The target is an EVE domain-containing protein from bacteria.

Target sequence: MNYWLLKTEPEDYSFADLKQAGMDVWDGVRNRQAQKNIRAMSPGDQAFIYHTGNEKAIVGVAEIVSIPFSDPTDDQFHAVNVRAQHALPRPVTLKEIKEAPQFEKWALVRQPRLSVMPVSAKHWQQVIELSKE

Starting nanobody (VHH) sequence: QVQLVESGGGSVQAGGSLRLSCAASGSDFSNYVMGWYRQAPGKQRELVAAIWIDGITLYADFVKGRFTISRDNAKNTVYLQMNSLKPEDTAVYYCKAWEFISPGHRRRPVYWGQGTQVTVSS

A model of the two together, with the target as the first chain:
């Protein structure tokens, strides 16, 4: 089981929209490194949903529920299906992540333009713990 | 503003067929991705099939050739032809419309229909 983080602009597609759909396609990923990460996903993997823009926070958890497949909008790229699991008890902001030294080497801190990235099991648990306080 | 009304649901025996329709009104439907979702009792809603503005389709793995999505832009209608129905297909089926999003940062409207019940008896 691997852990991921997926960025989305909440004015375009929010975690609330994903919850209402239940399971939906995660398409439109074009960045080369983000595509490499999409292609490495497997059913059963988990993902944080991160809201960009003014929120800049991890807000929820989803499950990867498909193997990677050709993106319906451009077959040069891949997509996966995701299923909403639950909101975090509270959002965990980018600010508090940047202020915590245990995350300093994580791509969320080091690569602000990367929209799909791995999360280590340790970082996953640390974000979950932060969301409770 | 788009309004979506589903029809064609009902009861059928296993192995039977149904054709769901979703009529859109209010604006030009041709700019929208259309999809069918379902929700069985006690389960989370899930994508069944979607059709993009250029006619490209996506099906959930559990469909595997049994269902066909299509659209008629002249009638502002999307269809789901459901063949070889199984009791597991029993659910409320919802139509959804949304504009295609690019990796840009554009707000998109999302619309849902009220749902139509499909019941498949063994």
């Amino acid at each position: 089981m691997n852990y991921w983080l997926l960025k989305t602009e909440p004015e375009d597609y929010s975690f609330a929209d994903l919850k209402q759909a239940g399971m939906d396609v995660w398409d439109g990923v074009r960045n080369r490194q983000a595509q490499k990460n999409i292609r490495a996903m497997s059913p059963g993997d988990q993902a944080f949903i991160y809201h960009t823009g003014n929120e800049k926070a991890i807000v929820g958890v989803a499950e990867i529920v498909s193997i990677p497949f050709s993106d319906p909008t451009d077959d040069q790229f891949h997509a996966v299906n995701v299923r909403a699991q639950h909101a975090l008890p509270r959002p965990v902001t980018l600010k508090e992540i940047k202020e915590a030294p245990q995350f300093e080497k994580w791509a969320l801190v080091r690569q602000p333009r990367l929209s799909v990235m791995p999360v280590s099991a340790k970082h996953w648990q640390q974000v979950i713990e932060l969301s409770k306080e | 503003q788009v309004q979506l009304v589903e029809s064609g649901g009902g009861s059928v025996q296993a192995g039977g067929s149904l054709r769901l329709s979703c009529a859109a009104s209010g604006s030009d439907f041709s700019n929208y991705v259309m999809g069918w979702y379902r929700q069985a009792p006690g389960k989370q809603r899930e994508l069944v099939a979607a059709i993009w503005i250029d006619g490209i389709t996506l099906y959930a793995d559990f469909v595997k050739g049994r269902f066909t999505i299509s659209r008629d832009n002249a009638k502002n209608t999307v269809y789901l032809q459901m063949n070889s129905l199984k009791p597991e297909d029993t659910a409320v089926y919802y139509c959804k419309a949304w504009e295609f999003i690019s990796p840009g940062h554009r707000r998109r409207p999302v619309y849902w229909g009220q749902g139509t019940q499909v019941t498949v008896s063994s």

All structures and outcomes here are a model's predictions, plausible but untested by experiment.

## Mutant 1: P109K

Binder Pro109 (numbered sequentially along the chain) sits in CDR3 and has no lasting contact with the target. P109K is predicted to bind more weakly than the starting design, which remains the running best. The mutant cannot be placed reliably on the target, and the contacts do not explain the loss.

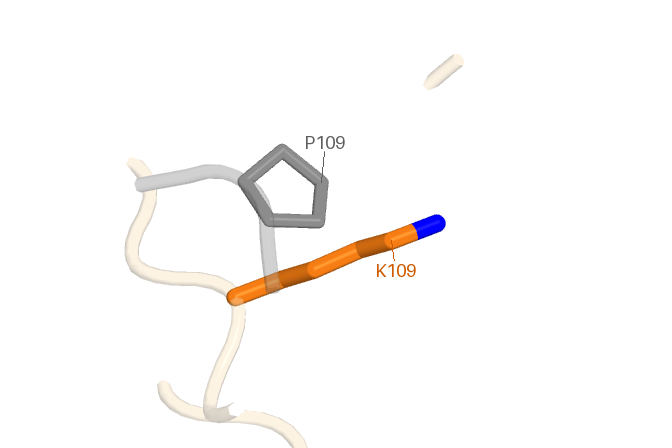
P109K, with the old side chain gray and the new one orange; target residues, blue in close-ups, are too distant to appear here. Throughout, dashed lines are the polar contacts of just the one model drawn; the text counts only contacts that most of the models share.

## Mutant 2: P103R and R107S

In CDR3, Pro103 rests against target Gly28 and Arg30, while Arg107 grazes target Asp12. The pair is expected to reduce affinity. No clear binding mode emerges; one possibility is that Arg103 loosens the loop and brings a positive charge too near target Arg30.

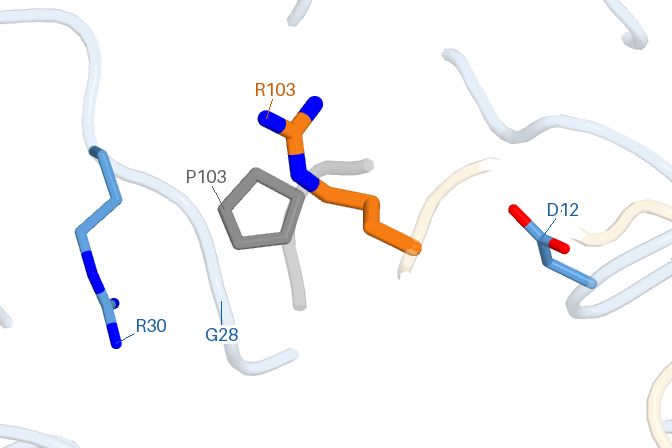
P103R overlaid on the earlier pose, with target Asp12, Gly28 and Arg30.

## Mutant 3: L58F and R107K

CDR2 Leu58 lies on the hydrophobic target residues Val25 and Phe69, and Arg107 brushes target Asp12. The result is a large predicted loss. The mutant's placement is uncertain. A rigid phenyl ring may fit this patch poorly, though R107K could also contribute.

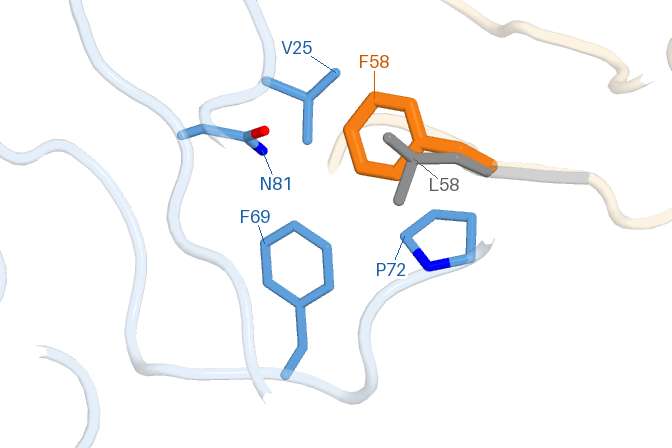
L58F overlaid on the earlier pose, with target Val25, Phe69, Pro72 and Asn81.

## Mutant 4: W52Y and P109K

CDR2 Trp52 covers target Val25, Pro72 and Thr73, whereas Pro109 has no regular partner. This mutant is predicted to bind far more tightly, and both mutations enter the running best.

Tyr52 stays against target Pro72 and Thr73 and adds a hydrogen bond to Asp27, while binder Leu58 now also reaches target Pro72. Lys109 makes no stable contact and was unfavorable alone, so the gain probably comes from tyrosine, whose ring supplies packing and whose hydroxyl suits a carboxylate.

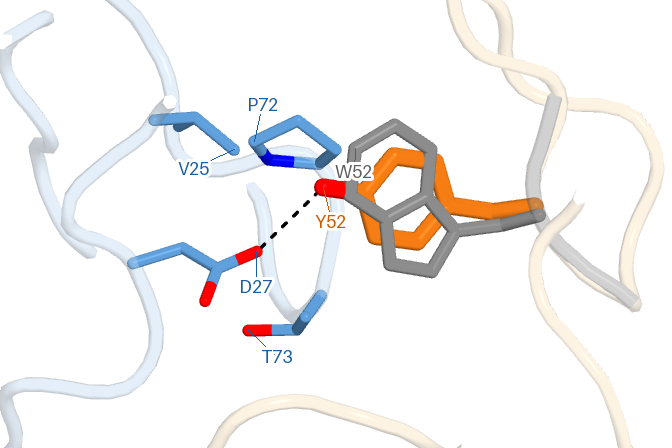
W52Y beside target Val25, Asp27, Pro72 and Thr73.

## Mutant 5: L58T and R107A

Binder Leu58 now spans target Val25, Phe69 and Pro72, and Arg107 still only skims target Asp12. The mutations are predicted to impair binding severely. The model finds no dependable pose. Threonine may be too short and polar for the patch, but its effect cannot be separated from that of R107A.

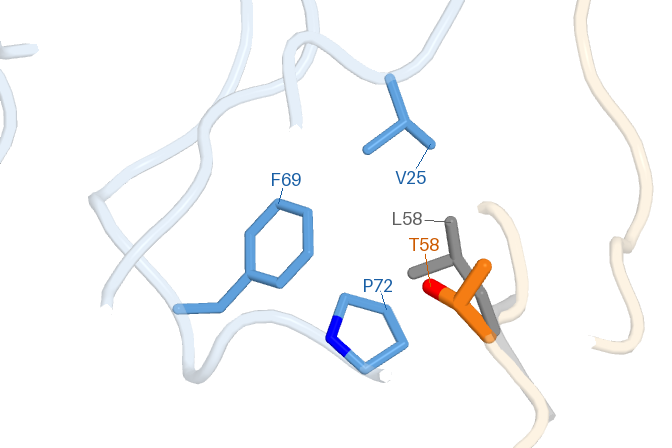
L58T with target Val25, Phe69 and Pro72.

## Mutant 6: Y52H and L58I

Both mutations fall in CDR2, where Tyr52 bonds to target Asp27 and Leu58 fills the neighboring hydrophobic patch. Much weaker binding is predicted. With no trustworthy pose, the reasons are tentative: histidine may fall short of Asp27, and isoleucine's branch near the backbone may spoil the fit.

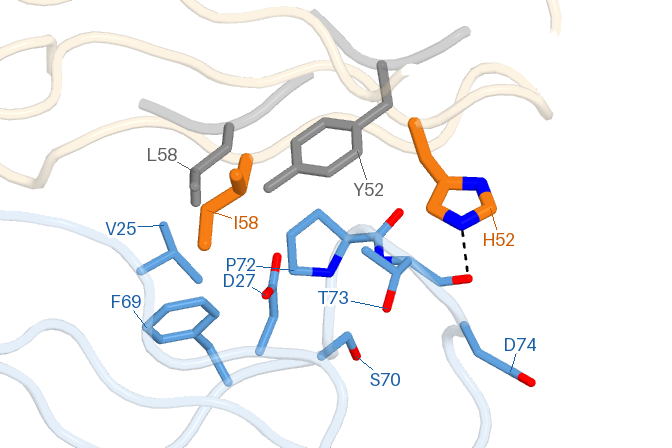
Y52H and L58I among target residues including Val25, Asp27, Phe69 and Pro72.

## Mutant 7: Y52F and G104A

Y52F removes the hydroxyl that bonds to target Asp27, and G104A adds a methyl to a CDR3 residue with no consistent contact. Together they are expected to reduce affinity sharply. The complex is poorly defined. Losing the hydrogen bond is a plausible cause, although the loop may also need glycine's flexibility.

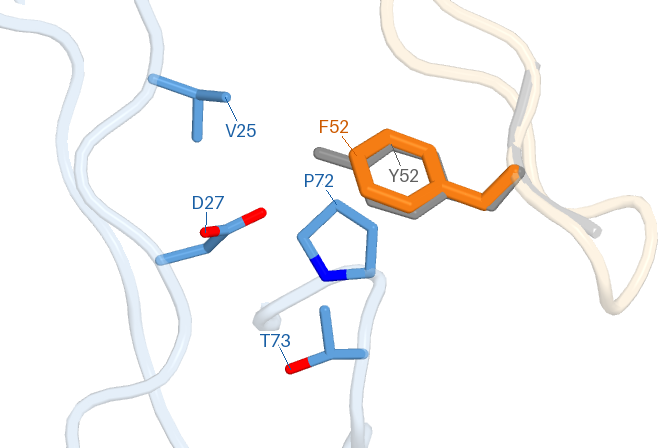
Y52F overlaid on the earlier pose, with target Val25, Asp27, Pro72 and Thr73.

## Mutant 8: D54Y

Asp54, in CDR2, makes no sustained contact with the target. D54Y gives a predicted loss. The tyrosine finds no partner either, so the contacts leave this result unexplained.

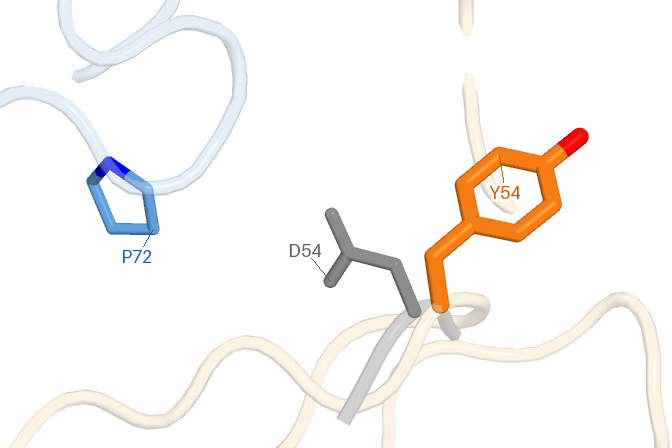
D54Y with target Pro72.

## Mutant 9: R108G

CDR3 Arg108 leans on target Asp12 and Tyr13 and hydrogen-bonds to the Asp12 backbone. R108G is expected to enhance affinity and joins the running best.

Gly108 only grazes target Asp12, while framework Gln44 gains a hydrogen bond to target Arg83. Glycine may let CDR3 settle in a way that outweighs the arginine's lost contacts.

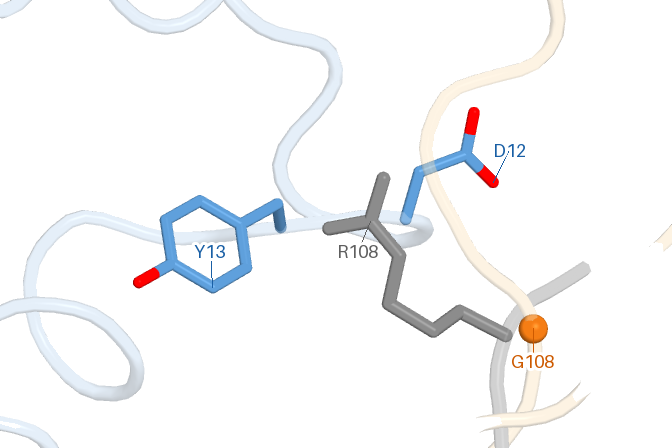
R108G beside target Asp12 and Tyr13.

## Mutant 10: P103K and R106P

In the running best's CDR3, Pro103 lightly touches target Arg30, and Arg106 skims target Asp12 and Asp27. The mutant is predicted to bind much more weakly.

Lys103 and Pro106 just reach target Gly28 and Asp27, respectively. Binder Phe100 and His105 pick up target Thr73 and Thr8, but framework Glu46 loses a salt bridge to target Arg83. Relocating a proline may reshape the loop unfavorably, or target Arg30 may repel the lysine.

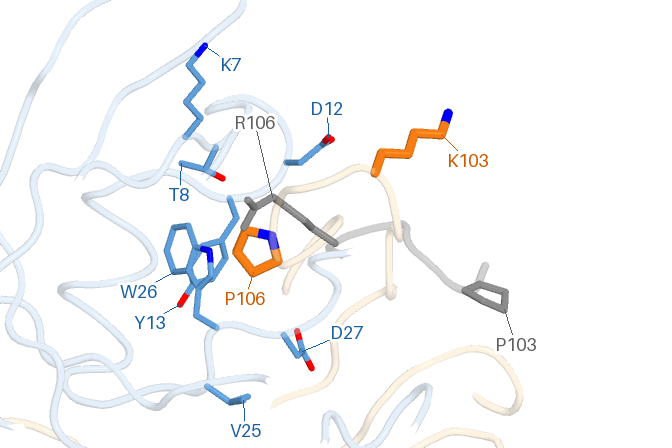
R106P and P103K with target residues including Thr8, Asp12 and Asp27.

## Mutant 11: G104V and R106W

Binder Gly104 has a glancing contact with target Gly28, as Arg106 does with target Asp12 and Asp27. A large predicted loss follows. Trp106 hydrogen-bonds to target Asp27, but Val104 has no stable contact, and binder Glu46 loses its salt bridge. The loop may not accommodate the added bulk.

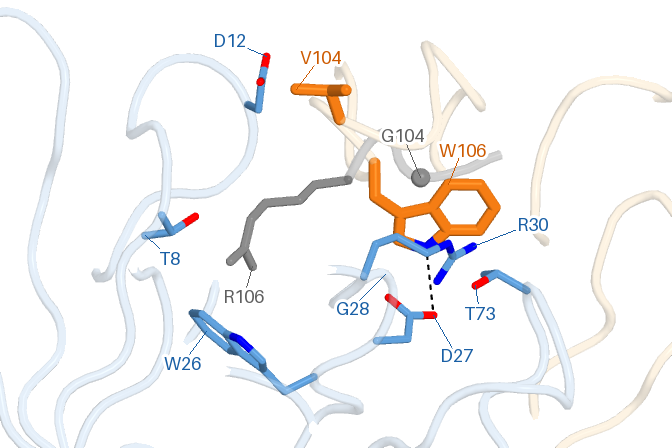
R106W and G104V with target residues including Asp12, Asp27 and Gly28.

## Mutant 12: L58Y and G104Y

Binder Leu58 sits on target Val25, Phe69 and Pro72, and Gly104 brushes target Gly28. The two tyrosines are predicted to impair binding greatly.

Tyr58 keeps leucine's partners and hydrogen-bonds to target Asn81, while Tyr104 stays peripheral. Binder Leu47 and His105 gain packing against target Val25 and Trp26, yet framework Gln44 and Glu46 lose their polar bonds to target Arg83. Either ring might shift the binder enough to cancel the value of the new contacts.

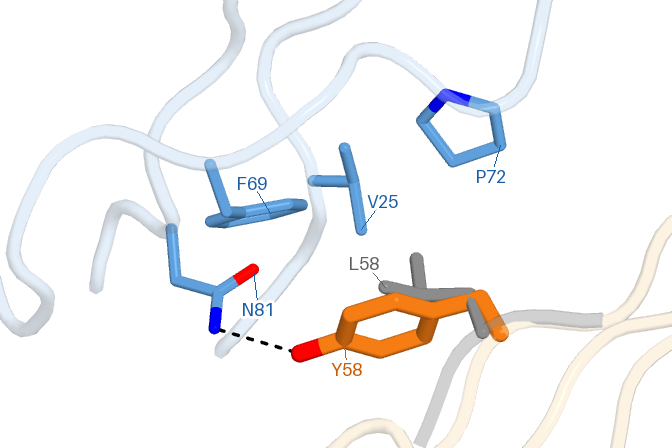
L58Y with target Val25, Phe69, Pro72 and Asn81.

## Mutant 13: E99P and R106P

CDR3 Glu99 has no regular target partner, and Arg106 lies at the edge of target Asp12 and Asp27. The pair is expected to reduce affinity. Pro99 stays unengaged, Pro106 merely brushes target Asp12, and binder Phe100 meets target Thr73. Two added prolines may overconstrain the loop.

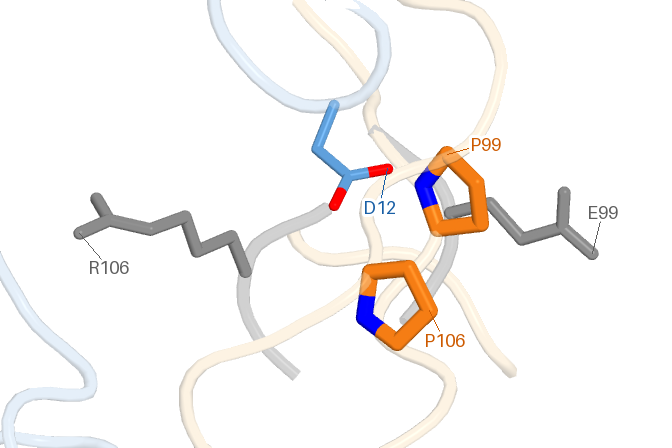
R106P and E99P near target Asp12, with the old binder overlaid on the new pose.

## Mutant 14: I101K

Ile101 is a CDR3 residue without a persistent target contact. I101K leaves predicted binding about the same and is not carried forward. Lysine is equally unengaged, which probably explains why the charge is tolerated.

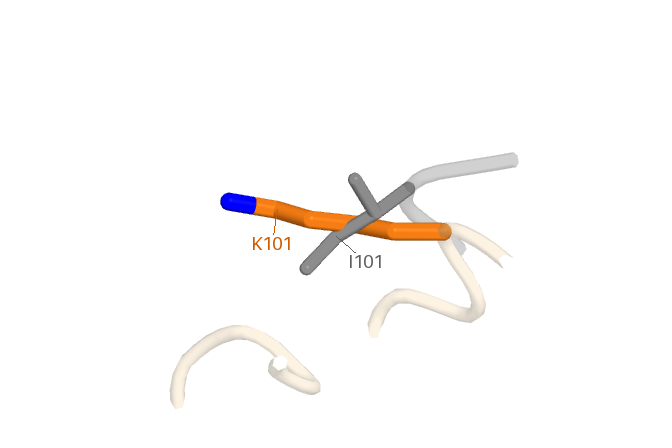
I101K, with no target residue near enough to draw.

## Mutant 15: G104W and R107Y

Binder Gly104 grazes target Gly28. In the running best, Arg107 now lies against target Tyr13, forms a salt bridge with Asp24 and hydrogen-bonds to the Val25 backbone. The mutant is predicted to bind far more weakly. It has no reliable pose; tyrosine's inability to replace the salt bridge is a likely factor, and tryptophan may also distort the loop.

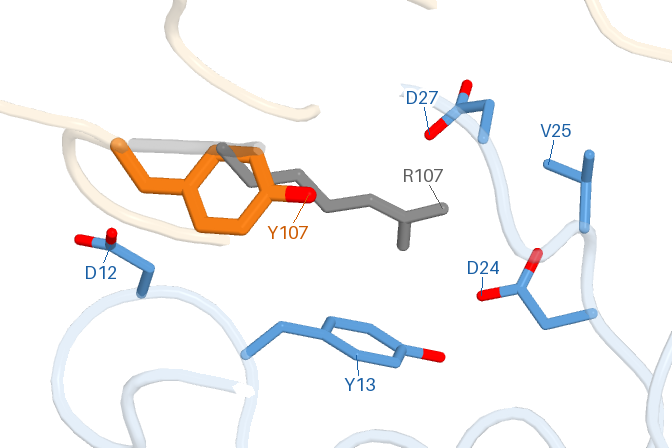
R107Y overlaid on the earlier pose, with target residues including Tyr13, Asp24 and Val25.

## Mutant 16: L58I and R106L

Binder Leu58 contacts target Val25, Phe69 and Pro72, while Arg106 is marginally in touch with target Asp12 and Asp27. The predicted loss is large.

Ile58 no longer reaches target Phe69, and Leu106 only skims target Asp12, although binder Phe100 gains contact with target Thr73. Poorer coverage of the hydrophobic patch may be responsible, as may a greasy residue at 106 near acidic groups.

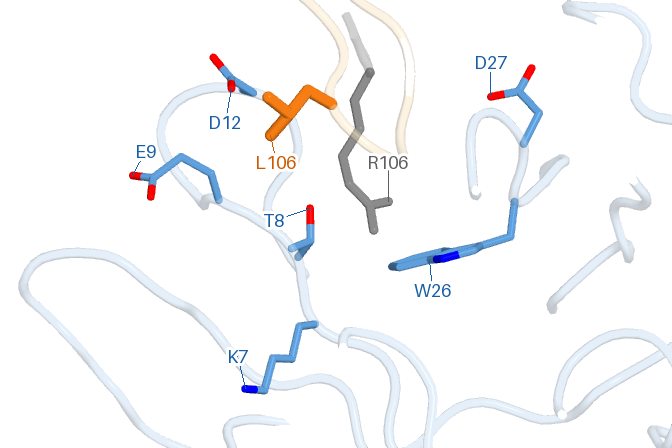
R106L with target residues including Glu9, Asp12 and Asp27.

## Mutant 17: I56V and R106P

CDR2 Ile56 rests on target Pro72, and Arg106 has its faint contacts with target Asp12 and Asp27. These mutations are predicted to improve binding, and both pass into the running best.

Val56 retains the Pro72 contact, while Pro106 nestles against target Asp27, Gly28 and Thr73. Binder Phe100 meets target Thr73, and the backbone of binder Pro103 hydrogen-bonds to target Arg30 and Thr73. A better-seated CDR3 seems to outweigh the loss of the polar bonds from binder Gln44 and Glu46 to target Arg83. R106P also appeared in two predicted losses, so any benefit it brings depends on the accompanying mutation.

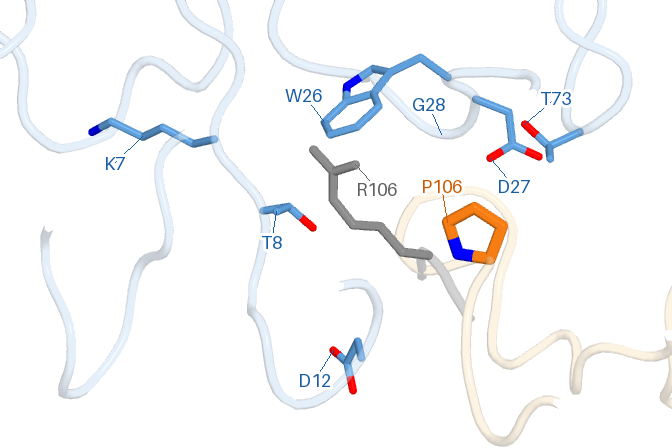
R106P with target residues including Asp27, Gly28 and Thr73.

## Mutant 18: K96N and R107Y

CDR3 Lys96 and Arg107 both form salt bridges with target Asp24. Arg107 also pairs with target Asp27 and contacts Tyr13 and the Val25 backbone. Replacing both is expected to reduce affinity greatly. No convincing pose remains, probably because neutral side chains cannot balance these aspartates, though neither mutation is tested alone.

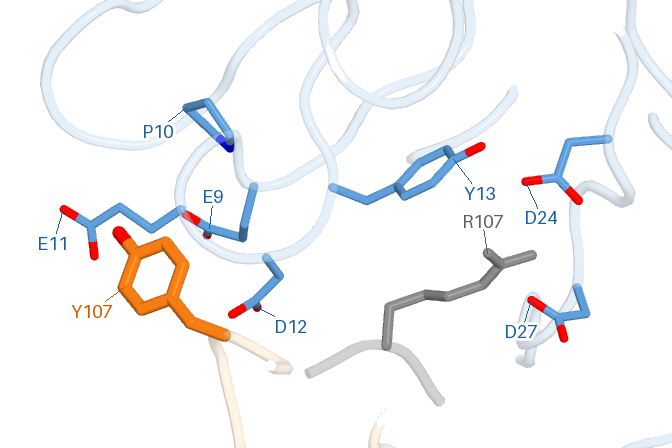
R107Y overlaid on the earlier pose, with target residues including Tyr13, Asp24 and Asp27.

## What the predictions favor

The overall best is mutant 17, which carries W52Y, I56V, R106P, R108G and P109K and is predicted to bind far more tightly than the starting design.

Final sequence: QVQLVESGGGSVQAGGSLRLSCAASGSDFSNYVMGWYRQAPGKQRELVAAIYIDGVTLYADFVKGRFTISRDNAKNTVYLQMNSLKPEDTAVYYCKAWEFISPGHPRGKVYWGQGTQVTVSS

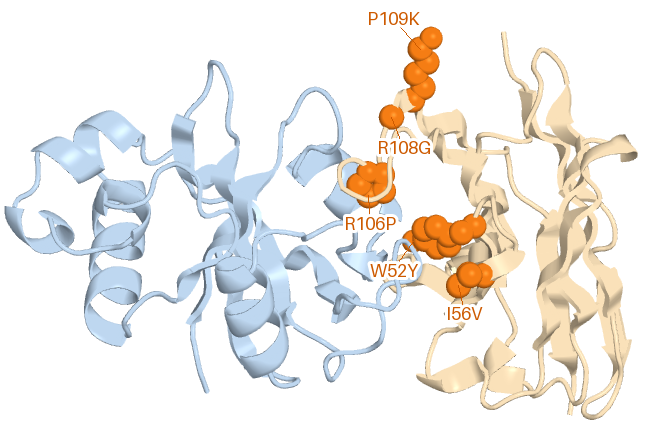
The final complex, with the target pale blue, the binder pale orange and side chains that differ from the start as orange spheres.

In the modelled complex, the binder's framework carries much of the interface. Arg45 and Leu47 make backbone hydrogen bonds with target strand residue Met23, Tyr37 bonds to target Asp24, Gln44 bonds to the backbone of target Ala84, and Trp112 covers target Gln20 and Ala21. None of these positions was varied.

In CDR2, the predictions favor tyrosine at 52, which combines ring packing with a bond to target Asp27. They also favor leucine at 58 on the target's Val25, Phe69 and Pro72 patch, with an aliphatic residue at 56 alongside. In CDR3, they favor positive side chains at 96 and 107 facing the target's aspartates, and a loop shaped by Pro103, Gly104 and Gly108, with Pro106 when accompanied by Val56.

They argue against removing the hydroxyl at binder position 52, replacing Leu58, enlarging Gly104, putting a positive charge at 103, or neutralizing 96 and 107. Each of these cautions rests on paired mutations, so the share due to any single position remains an inference.